The target is a flavodoxin-like domain-containing protein from Bacteria.

Target sequence: MAKELVLYFSVYGTSKIVAEEIAKQTGADIREIEPVIPYDSNRDHYNALTRLAKKEHDEDQRPAIKNRIDITAYDRIYLGYSMWWYTFPMIIYTLFEQYDFSGKTIIPFNTHMCSKDGGTYKTIRELAPGQGCSKVCPSQCETRRTIPRRQ

Starting binder sequence: NEGVEKLMDMLEEYPDDPEKAEEVIEFAEELMNGDPEMKEKVKDYPEARQIATGYKKALKEAMAEGDYDLARQASHSFAEDMGTLIFYLFYMLQ

In silico complex, binder last:
Amino acid sequence: MAKELVLYFSVYGTSKIVAEEIAKQTGADIREIEPVIPYDSNRDHYNALTRLAKKEHDEDQRPAIKNRIDITAYDRIYLGYSMWWYTFPMIIYTLFEQYDFSGKTIIPFNTHMCSKDGGTYKTIRELAPGQGCSKVCPSQCETRRTIPRRQ
Amino acid sequence: NEGVEKLMDMLEEYPDDPEKAEEVIEFAEELMNGDPEMKEKVKDYPEARQIATGYKKALKEAMAEGDYDLARQASHSFAEDMGTLIFYLFYMLQ
Repeated sequence: MAKELVLYFSVYGTSKIVAEEIAKQTGADIREIEPVIPYDSNRDHYNALTRLAKKEHDEDQRPAIKNRIDITAYDRIYLGYSMWWYTFPMIIYTLFEQYDFSGKTIIPFNTHMCSKDGGTYKTIRELAPGQGCSKVCPSQCETRRTIPRRQ
Repeated sequence: NEGVEKLMDMLEEYPDDPEKAEEVIEFAEELMNGDPEMKEKVKDYPEARQIATGYKKALKEAMAEGDYDLARQASHSFAEDMGTLIFYLFYMLQ
């Protein structure tokens, strides 16, 4: 049986809800990506967060990750994030730089439907070390639809 | 629930135009305030109203500043968070 990890970044907790459900239904372990400098989690301050995110993107920043995340034991990783300025948050770039994802299957998920910007898949492939060693699964819609639901 | 299904349909074909997106946010608020099933489901999840009010505020402020790109970010974040919560409450939990 492939050992599976759900790895997610969530400021407002919505991606955490999906991550927890994936872990419950798959039996995967679950880990949050925790920034050293926390983001403001009050939705009333969303525009300040979004401006900070744009600055991080434009300056090509690598926000630091506070917690140690051991991915070596896992073959399949569900990677959860929100879209910040048409890509994933810059802390996800920090993740790919600090950990070796070679040979692992990466299944990205976010909670949005199959709307705008199919760039997430392409971006993950560009960031995957050794390109031929990593596997990037299909779009956000497929990730959402692969979550089991039974009444 | 016709209201919830209509909201999910709106979120699946969510408009890129922030002014049209604002109409979806207002529909969600009306549903939360007037639909008995929606009110019951969200009573244990107070963040549902904060999703609507917080992103609506952000969207209106960005539009008032003429920052269309910022308004789009608030609009898309509403759709992402609201869609996730409704899917969780109505389709994953029961």

Every structure and every verdict below was computed; nobody measured binding in the laboratory.

The first mutant carried three substitutions in the starting design, which served as the first lead: M8Q in helix 1, K57I in helix 4 and M92Y near the end of helix 5. Under this trio, predicted affinity for the target went down, so the starting design stayed the lead. M92 had lain against the target's E21 and I147, and Y92 kept both and added Q25. Q8 and I57 made only marginal contact, with the target's R144 and D44. The binder shifted, and its L70 came away from the target's R51. The contacts don't clearly explain the loss.

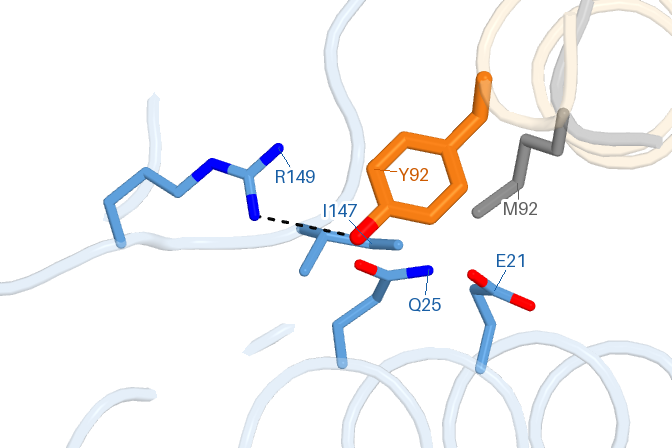
Close-up of M92Y, with the old side chain in gray, the new one in orange and the target's E21, Q25, I147 and R149 in blue. Here and below, any dashes link polar atoms that lie close in one sampled model; the description keeps to bonds found in a majority of the models.

The next mutant combined Y14D in helix 1, Y55L in helix 4, and L70W and M92I in helix 5. What it did to predicted binding, relative to the current lead, was reduce it, and the lead was kept. Residue 14 faced no target residue before or after. L55 still touched the target's Y46 but lost R43. W70 gave up N47 and reached W85, while I92 exchanged I147 for I22. Nearby, the binder's D69 lost W85 and Q73 lost its backbone hydrogen bond to Y46. Perhaps the bulky tryptophan crowded its neighbors, though four changes at once leave that unproven.

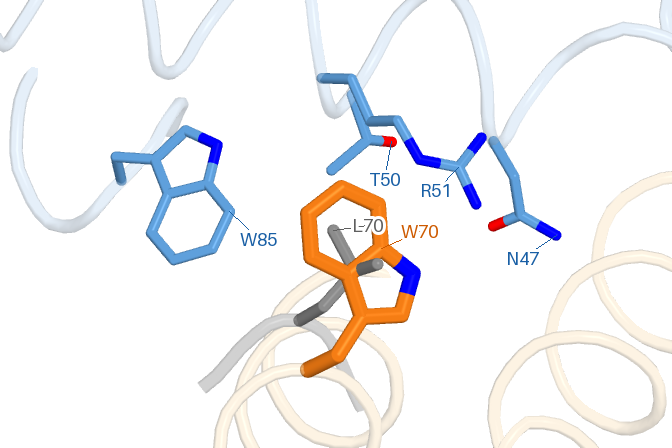
Close-up of L70W with the target's N47, T50, R51 and W85.

Then came Y55I and E65R in helix 4, with Q73K and D81N in helix 5. Versus the current lead, this was probably a much weaker binder, and it was dropped. In the lead, E65 formed a salt bridge with the target's R51, D81 formed one with R43, and Q73 hydrogen-bonded with Y46 and W85. The mutant could not be placed on the target with any confidence, so there are no new contacts to compare. Charge offers a likely reason: E65R set a positive side chain where R51 had met a negative one, and D81N removed the charge that had paired with R43.

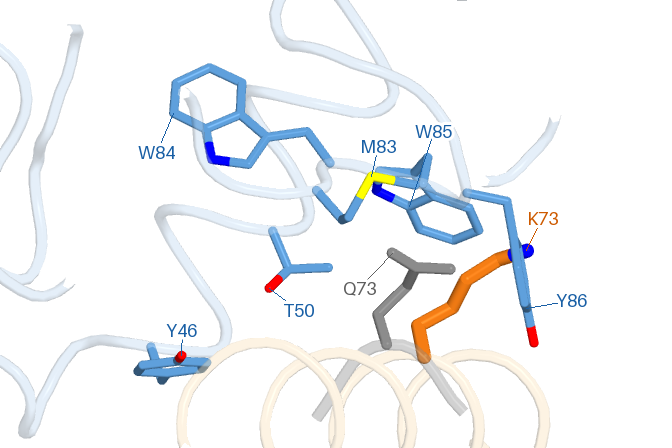
Close-up of Q73K with the target's Y46, T50, M83, W84, W85 and Y86.

A single substitution followed: P15K, in the loop after helix 1. Swapped into the current lead, it was predicted to boost binding to the target, and it became the new lead. P15 had made no steady contact, whereas K15 packed against the target's H112 and hydrogen-bonded with it. The binder also shifted: H76 gained Y86, but Y55 lost R43, and both Q73's backbone hydrogen bond to Y46 and A74's contact with Y46 disappeared. The gain probably came from a long, polar side chain reaching a polar neighbor that proline could not.

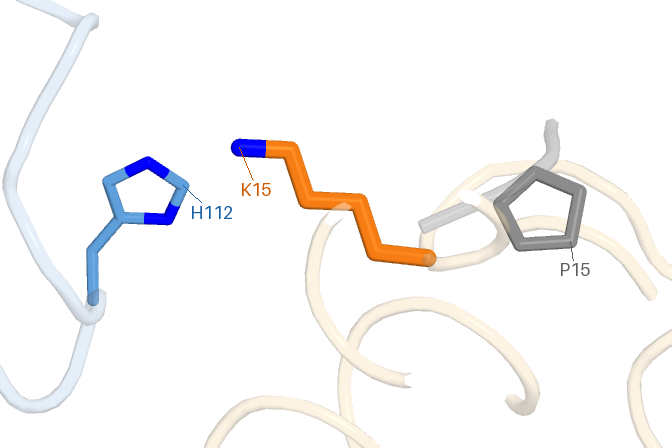
Close-up of P15K with the target's H112, the old binder laid onto the new pose.

On that lead, the next mutant made K15E in the same loop, M38L in helix 3 and M92V in helix 5. With these applied, binding was predicted to go down, and the lead stood. E15 kept both contacts with the target's H112, and residue 38 touched nothing in either version. The visible loss was at position 92, where methionine had met V18 and E21 and its backbone had hydrogen-bonded to Q25; valine kept only E21. The shorter side chain may simply have covered too little surface.

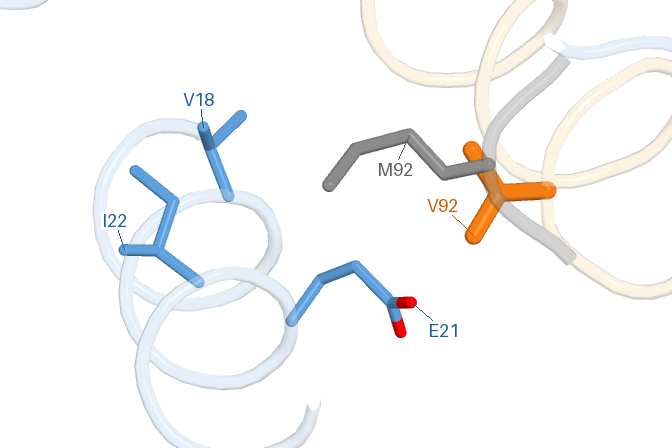
Close-up of M92V with the target's V18, E21 and I22.

L11V and E12F in helix 1, K57Q in helix 4 and L93E in the tail came next. With all four in place, predicted binding was compromised, and the lead was unchanged. F12 lost the slight contact E12 had made with the target's H112 and K116, and residue 11 had no contact to lose. K57's side chain had hydrogen-bonded to the backbone of D44; Q57 did not reach it. E93 lost L93's light touch on E21. Charge may have mattered here, since the mutant lost a lysine beside an acidic residue and put a glutamate near another.

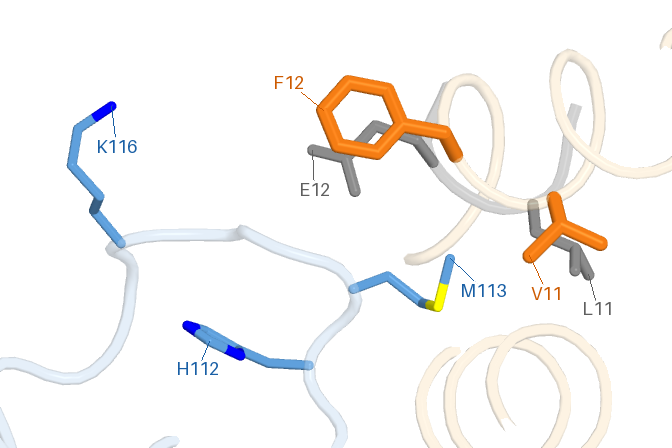
Close-up of E12F and L11V with the target's H112, M113 and K116.

The next mutant held one substitution, G54S in helix 4. Under it, predicted affinity held steady, and the lead was not replaced. G54 had only grazed the target's R43 and Y46, while S54 packed against R43 and hydrogen-bonded with D44. Q73 and A74 regained contacts with Y46, but Q73 lost T50 and H76 lost Y86. The gains and losses may have roughly cancelled.

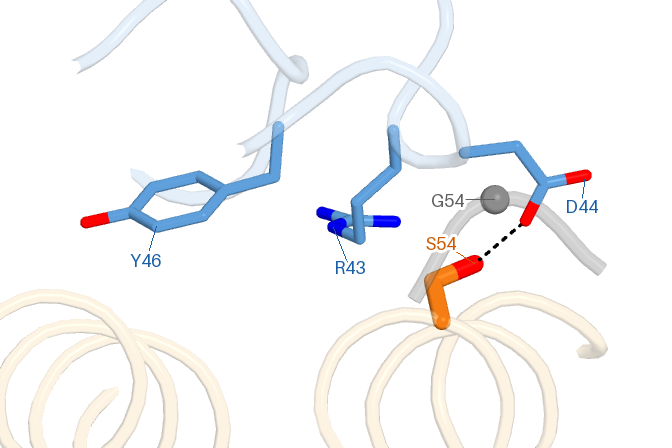
Close-up of G54S with the target's R43, D44 and Y46.

Four substitutions in helix 5 were then made together: Q73W, F87Q, Y91I and M92R. Relative to the current lead, they reduced predicted binding by a wide margin, and the lead was retained. W73 touched more of the target than Q73 had, adding M83, W84 and Y86 and a hydrogen bond with Y46, but it lost the one to the backbone of W85. I91 gained I147. R92, however, only skimmed residues that M92 had held, and elsewhere D69 lost W85 and L70 lost R51. A large aromatic ring may have won its own contacts at its neighbors' expense.

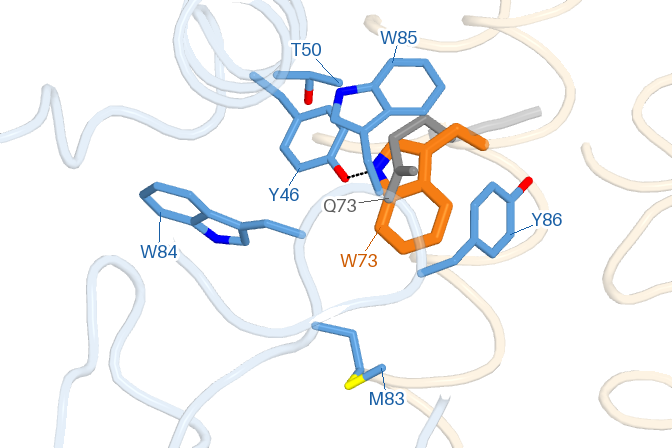
Close-up of Q73W with the target's Y46, T50, M83, W84, W85 and Y86.

Next were I51V and E61R in helix 4, with E80R and L85M in helix 5. Versus the current lead, this mutant was probably far weaker, and it went no further. V51 barely touched the target's R43, which I51 had packed against. R61 gained D44 and M85 gained I17. R80 kept M83 and a hydrogen bond with T111, lost its bond to the backbone of M83, and now sat against K116. Placing arginine beside a lysine is a plausible cost, but K57, A58 and D69 also lost contacts, so no one substitution can be blamed.

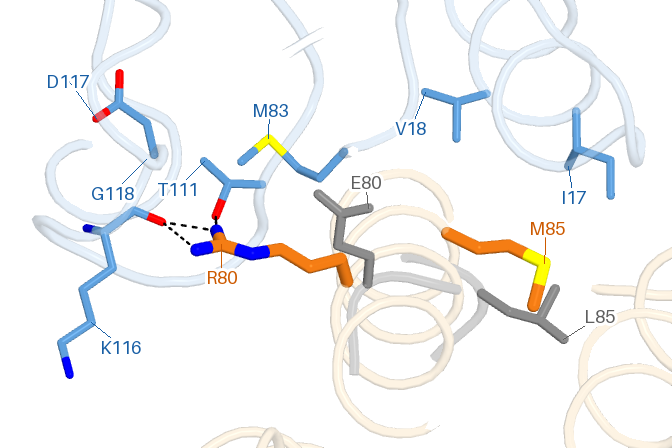
Close-up of E80R and L85M with the target's I17, V18, M83, T111, K116, D117 and G118.

E5L in helix 1 was joined by Q73I, H76V and E80I in helix 5. Swapped into the current lead, the set was predicted to impair binding severely, so the lead held its place. I73 still packed against the target's T50 and W85, and added Y86, but lost the hydrogen bond to the backbone of W85. I80 kept M83 but lost T111 and the hydrogen bonds E80 had made there and to the backbone of M83. V76 stayed against Y86. The likely trouble is that isoleucine's side chain cannot hydrogen-bond, and two positions had depended on that.

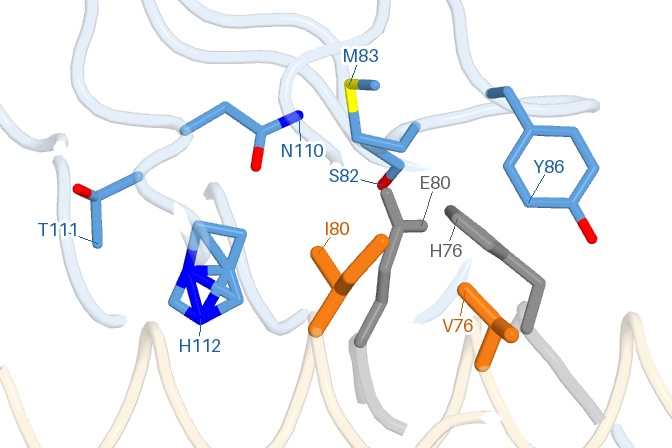
Close-up of E80I and H76V with the target's S82, M83, Y86, N110, T111 and H112.

The next mutant carried D81E, Y88M and M92L, all in helix 5. With these applied, binding was predicted to stay flat, and the lead was left as it was. In that lead, D81 had only brushed the target's T14 and Y46; the longer E81 formed a salt bridge with R43 and a hydrogen bond with T14. M88 kept I17 and E21 and added V18. L92 gave up V18 but packed against Q25, keeping its backbone hydrogen bond there. The contacts looked better than the verdict, and they don't explain why.

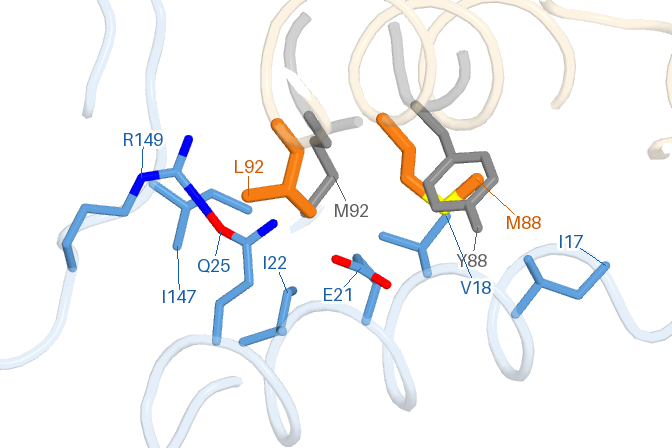
Close-up of M92L and Y88M with the target's I17, V18, E21, I22, Q25, I147 and R149.

K57Y and A58L in helix 4 were then tried with R72Y in helix 5. Predicted binding was probably compromised, and the lead remained. Y57 lost K57's hydrogen bond to the backbone of the target's D44. L58 packed against both Y46 and N47, but A58's backbone hydrogen bond to N47 was gone. Residue 72 only grazed Y86 either way. L70 came off N47 and R51, and D69 came off W85. Leucine may have been too large for alanine's place, pushing the helix away.

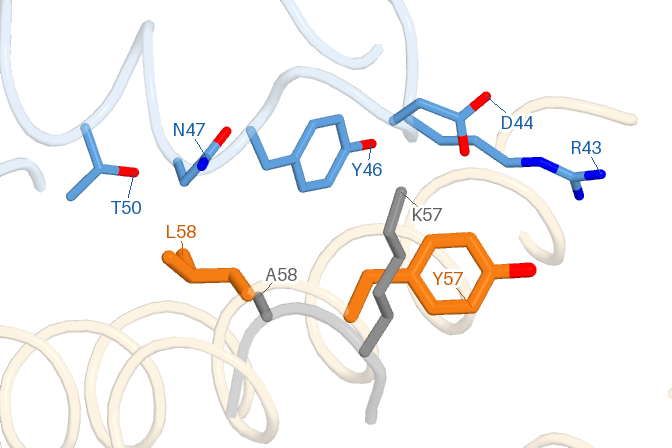
Close-up of A58L and K57Y with the target's R43, D44, Y46, N47 and T50.

The following mutant again held D81E and M92L, this time with T84L, one helical turn on from residue 81. Under these three, predicted affinity went up, and the mutant became the new lead. E81 again paired with the target's R43 and met T14. T84 had packed against T14 and hydrogen-bonded to the backbone of T111; L84 lost that bond but added V18. L92 kept E21 and its backbone hydrogen bond to Q25. Greasy leucine against valine is a plausible help, but T84L was never tested alone.

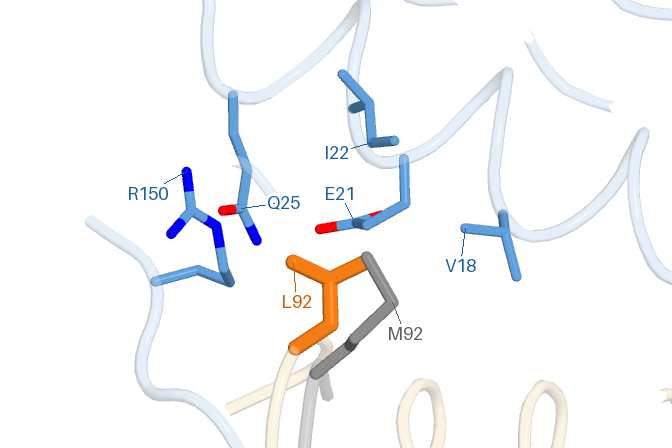
Close-up of M92L with the target's V18, E21, I22, Q25 and R150.

L93Q, in the tail, was then tested by itself. What it did to predicted binding, relative to the current lead, was essentially nothing, and the lead stayed. Both L93 and Q93 only grazed the target's E21, which fits the flat result.

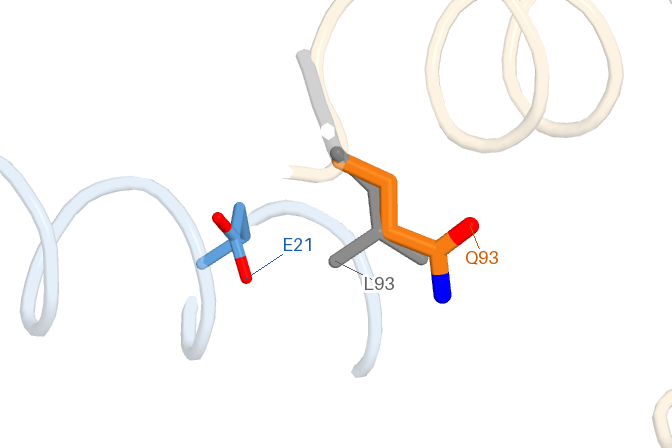
Close-up of L93Q with the target's E21.

I51W and E65W in helix 4 were combined with Q73I and G83Q in helix 5. Versus the current lead, this was probably a far weaker binder, and it was set aside. W51 packed against the target's T14 and R43, and W65 against N47 and R51, but E65's salt bridge with R51 was lost. I73 lost its hydrogen bonds with Y46, M83 and W85. Residue 83 touched nothing. Losing charge and polarity at positions that had used both is a reasonable explanation.

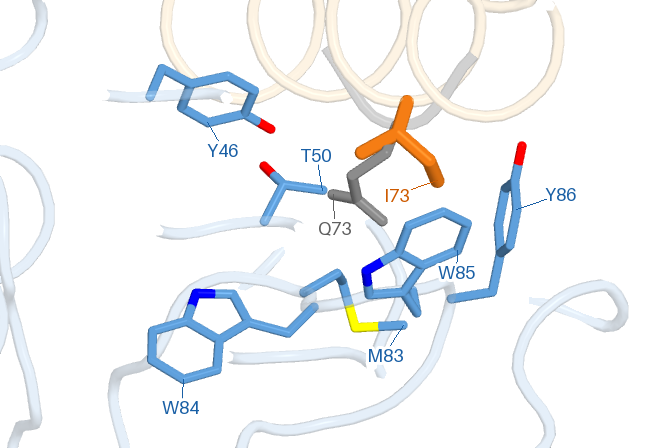
Close-up of Q73I with the target's Y46, T50, M83, W84, W85 and Y86.

The next mutant joined D16Y in the first loop, E80Q and Y88M in helix 5, and L93Q in the tail. Swapped into the current lead, the four were predicted to boost binding, and they were carried forward as the new lead. D16 had made no steady contact, while Y16 packed against the target's Y86. Q80 kept S82, M83 and the hydrogen bond to M83's backbone, but lost N110. M88 touched the same residues as Y88, and Q93 now hydrogen-bonded with E21. One aromatic ring meeting another may have helped, though the four were not separated.

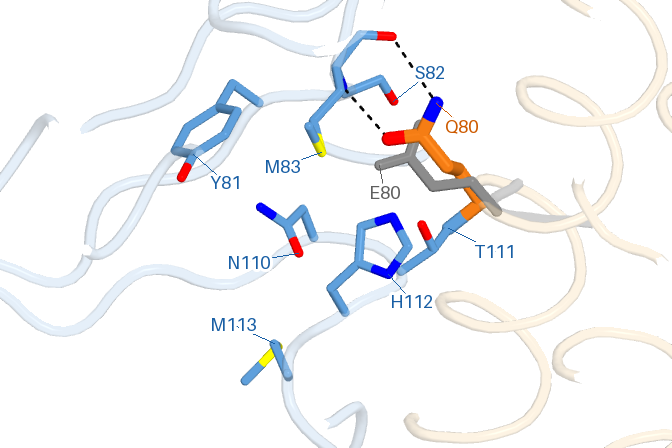
Close-up of E80Q with the target's Y81, S82, M83, N110, T111, H112 and M113.

L70M, in helix 5, came alone. With it applied, binding was predicted to stay flat, and the lead was not displaced. M70 kept the target's N47, T50 and R51 and added W85, while E61 gained a hydrogen bond with N47. Leucine and methionine are both greasy and similar in size, which may be why the swap mattered so little.

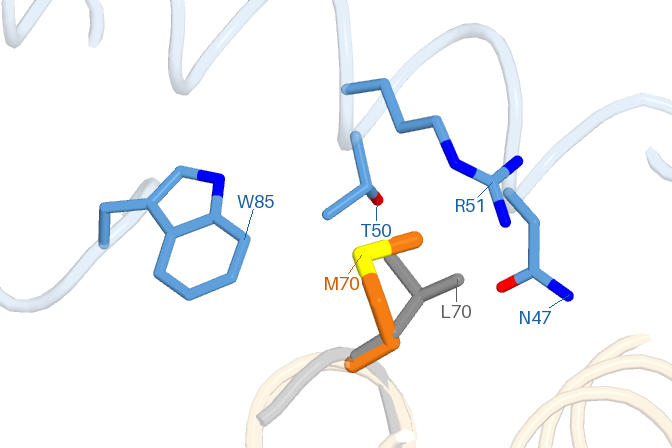
Close-up of L70M with the target's N47, T50, R51 and W85.

The best design overall was therefore the lead that carried P15K, D81E, T84L, M92L, D16Y, E80Q, Y88M and L93Q. It was predicted to bind far better than the starting design.

Final binder sequence: NEGVEKLMDMLEEYKYDPEKAEEVIEFAEELMNGDPEMKEKVKDYPEARQIATGYKKALKEAMAEGDYDLARQASHSFAQEMGLLIFMLFYLQQ

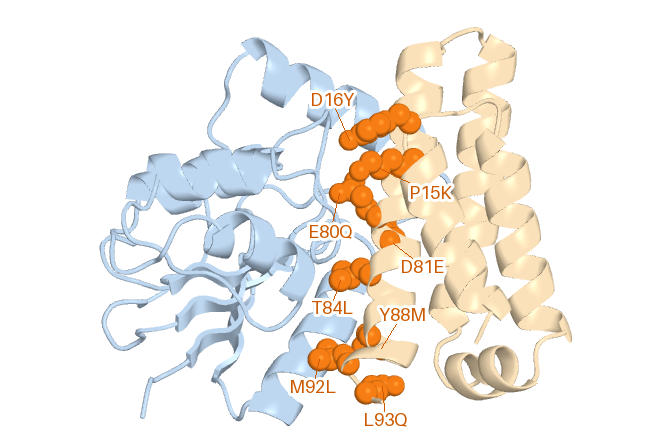
The whole final complex, with the target in pale blue, the binder in pale orange and the side chains that differ from the start as orange spheres.

For this target, the predictions favor a binder that works mainly through helices 4 and 5. Position 73 wants a polar glutamine that can hydrogen-bond around Y46 and W85; lysine, tryptophan and isoleucine there all appeared in mutants that fell far behind, though always in company. Position 65 wants a negative charge for R51, and position 81 a glutamate that reaches R43 and T14. Position 57 seems to want lysine beside D44, and position 58 something as small as alanine beside Y46 and N47.

Greasy side chains suit position 70, where leucine and methionine did equally well, and positions 84, 88 and 92, which lie near V18 and E21. At 92, leucine appeared in a level mutant and a better one, while tyrosine, isoleucine, valine and arginine appeared only in weaker ones. Position 80 favors glutamine or glutamate, which can bond to the backbone of M83, over arginine or isoleucine. In the first loop, lysine at 15 has the clearest support, because it was tested alone; tyrosine at 16 is promising but unseparated from its companions.

What to avoid is trading a charge or hydrogen bond for bulk or grease, even when the new side chain touches more of the target.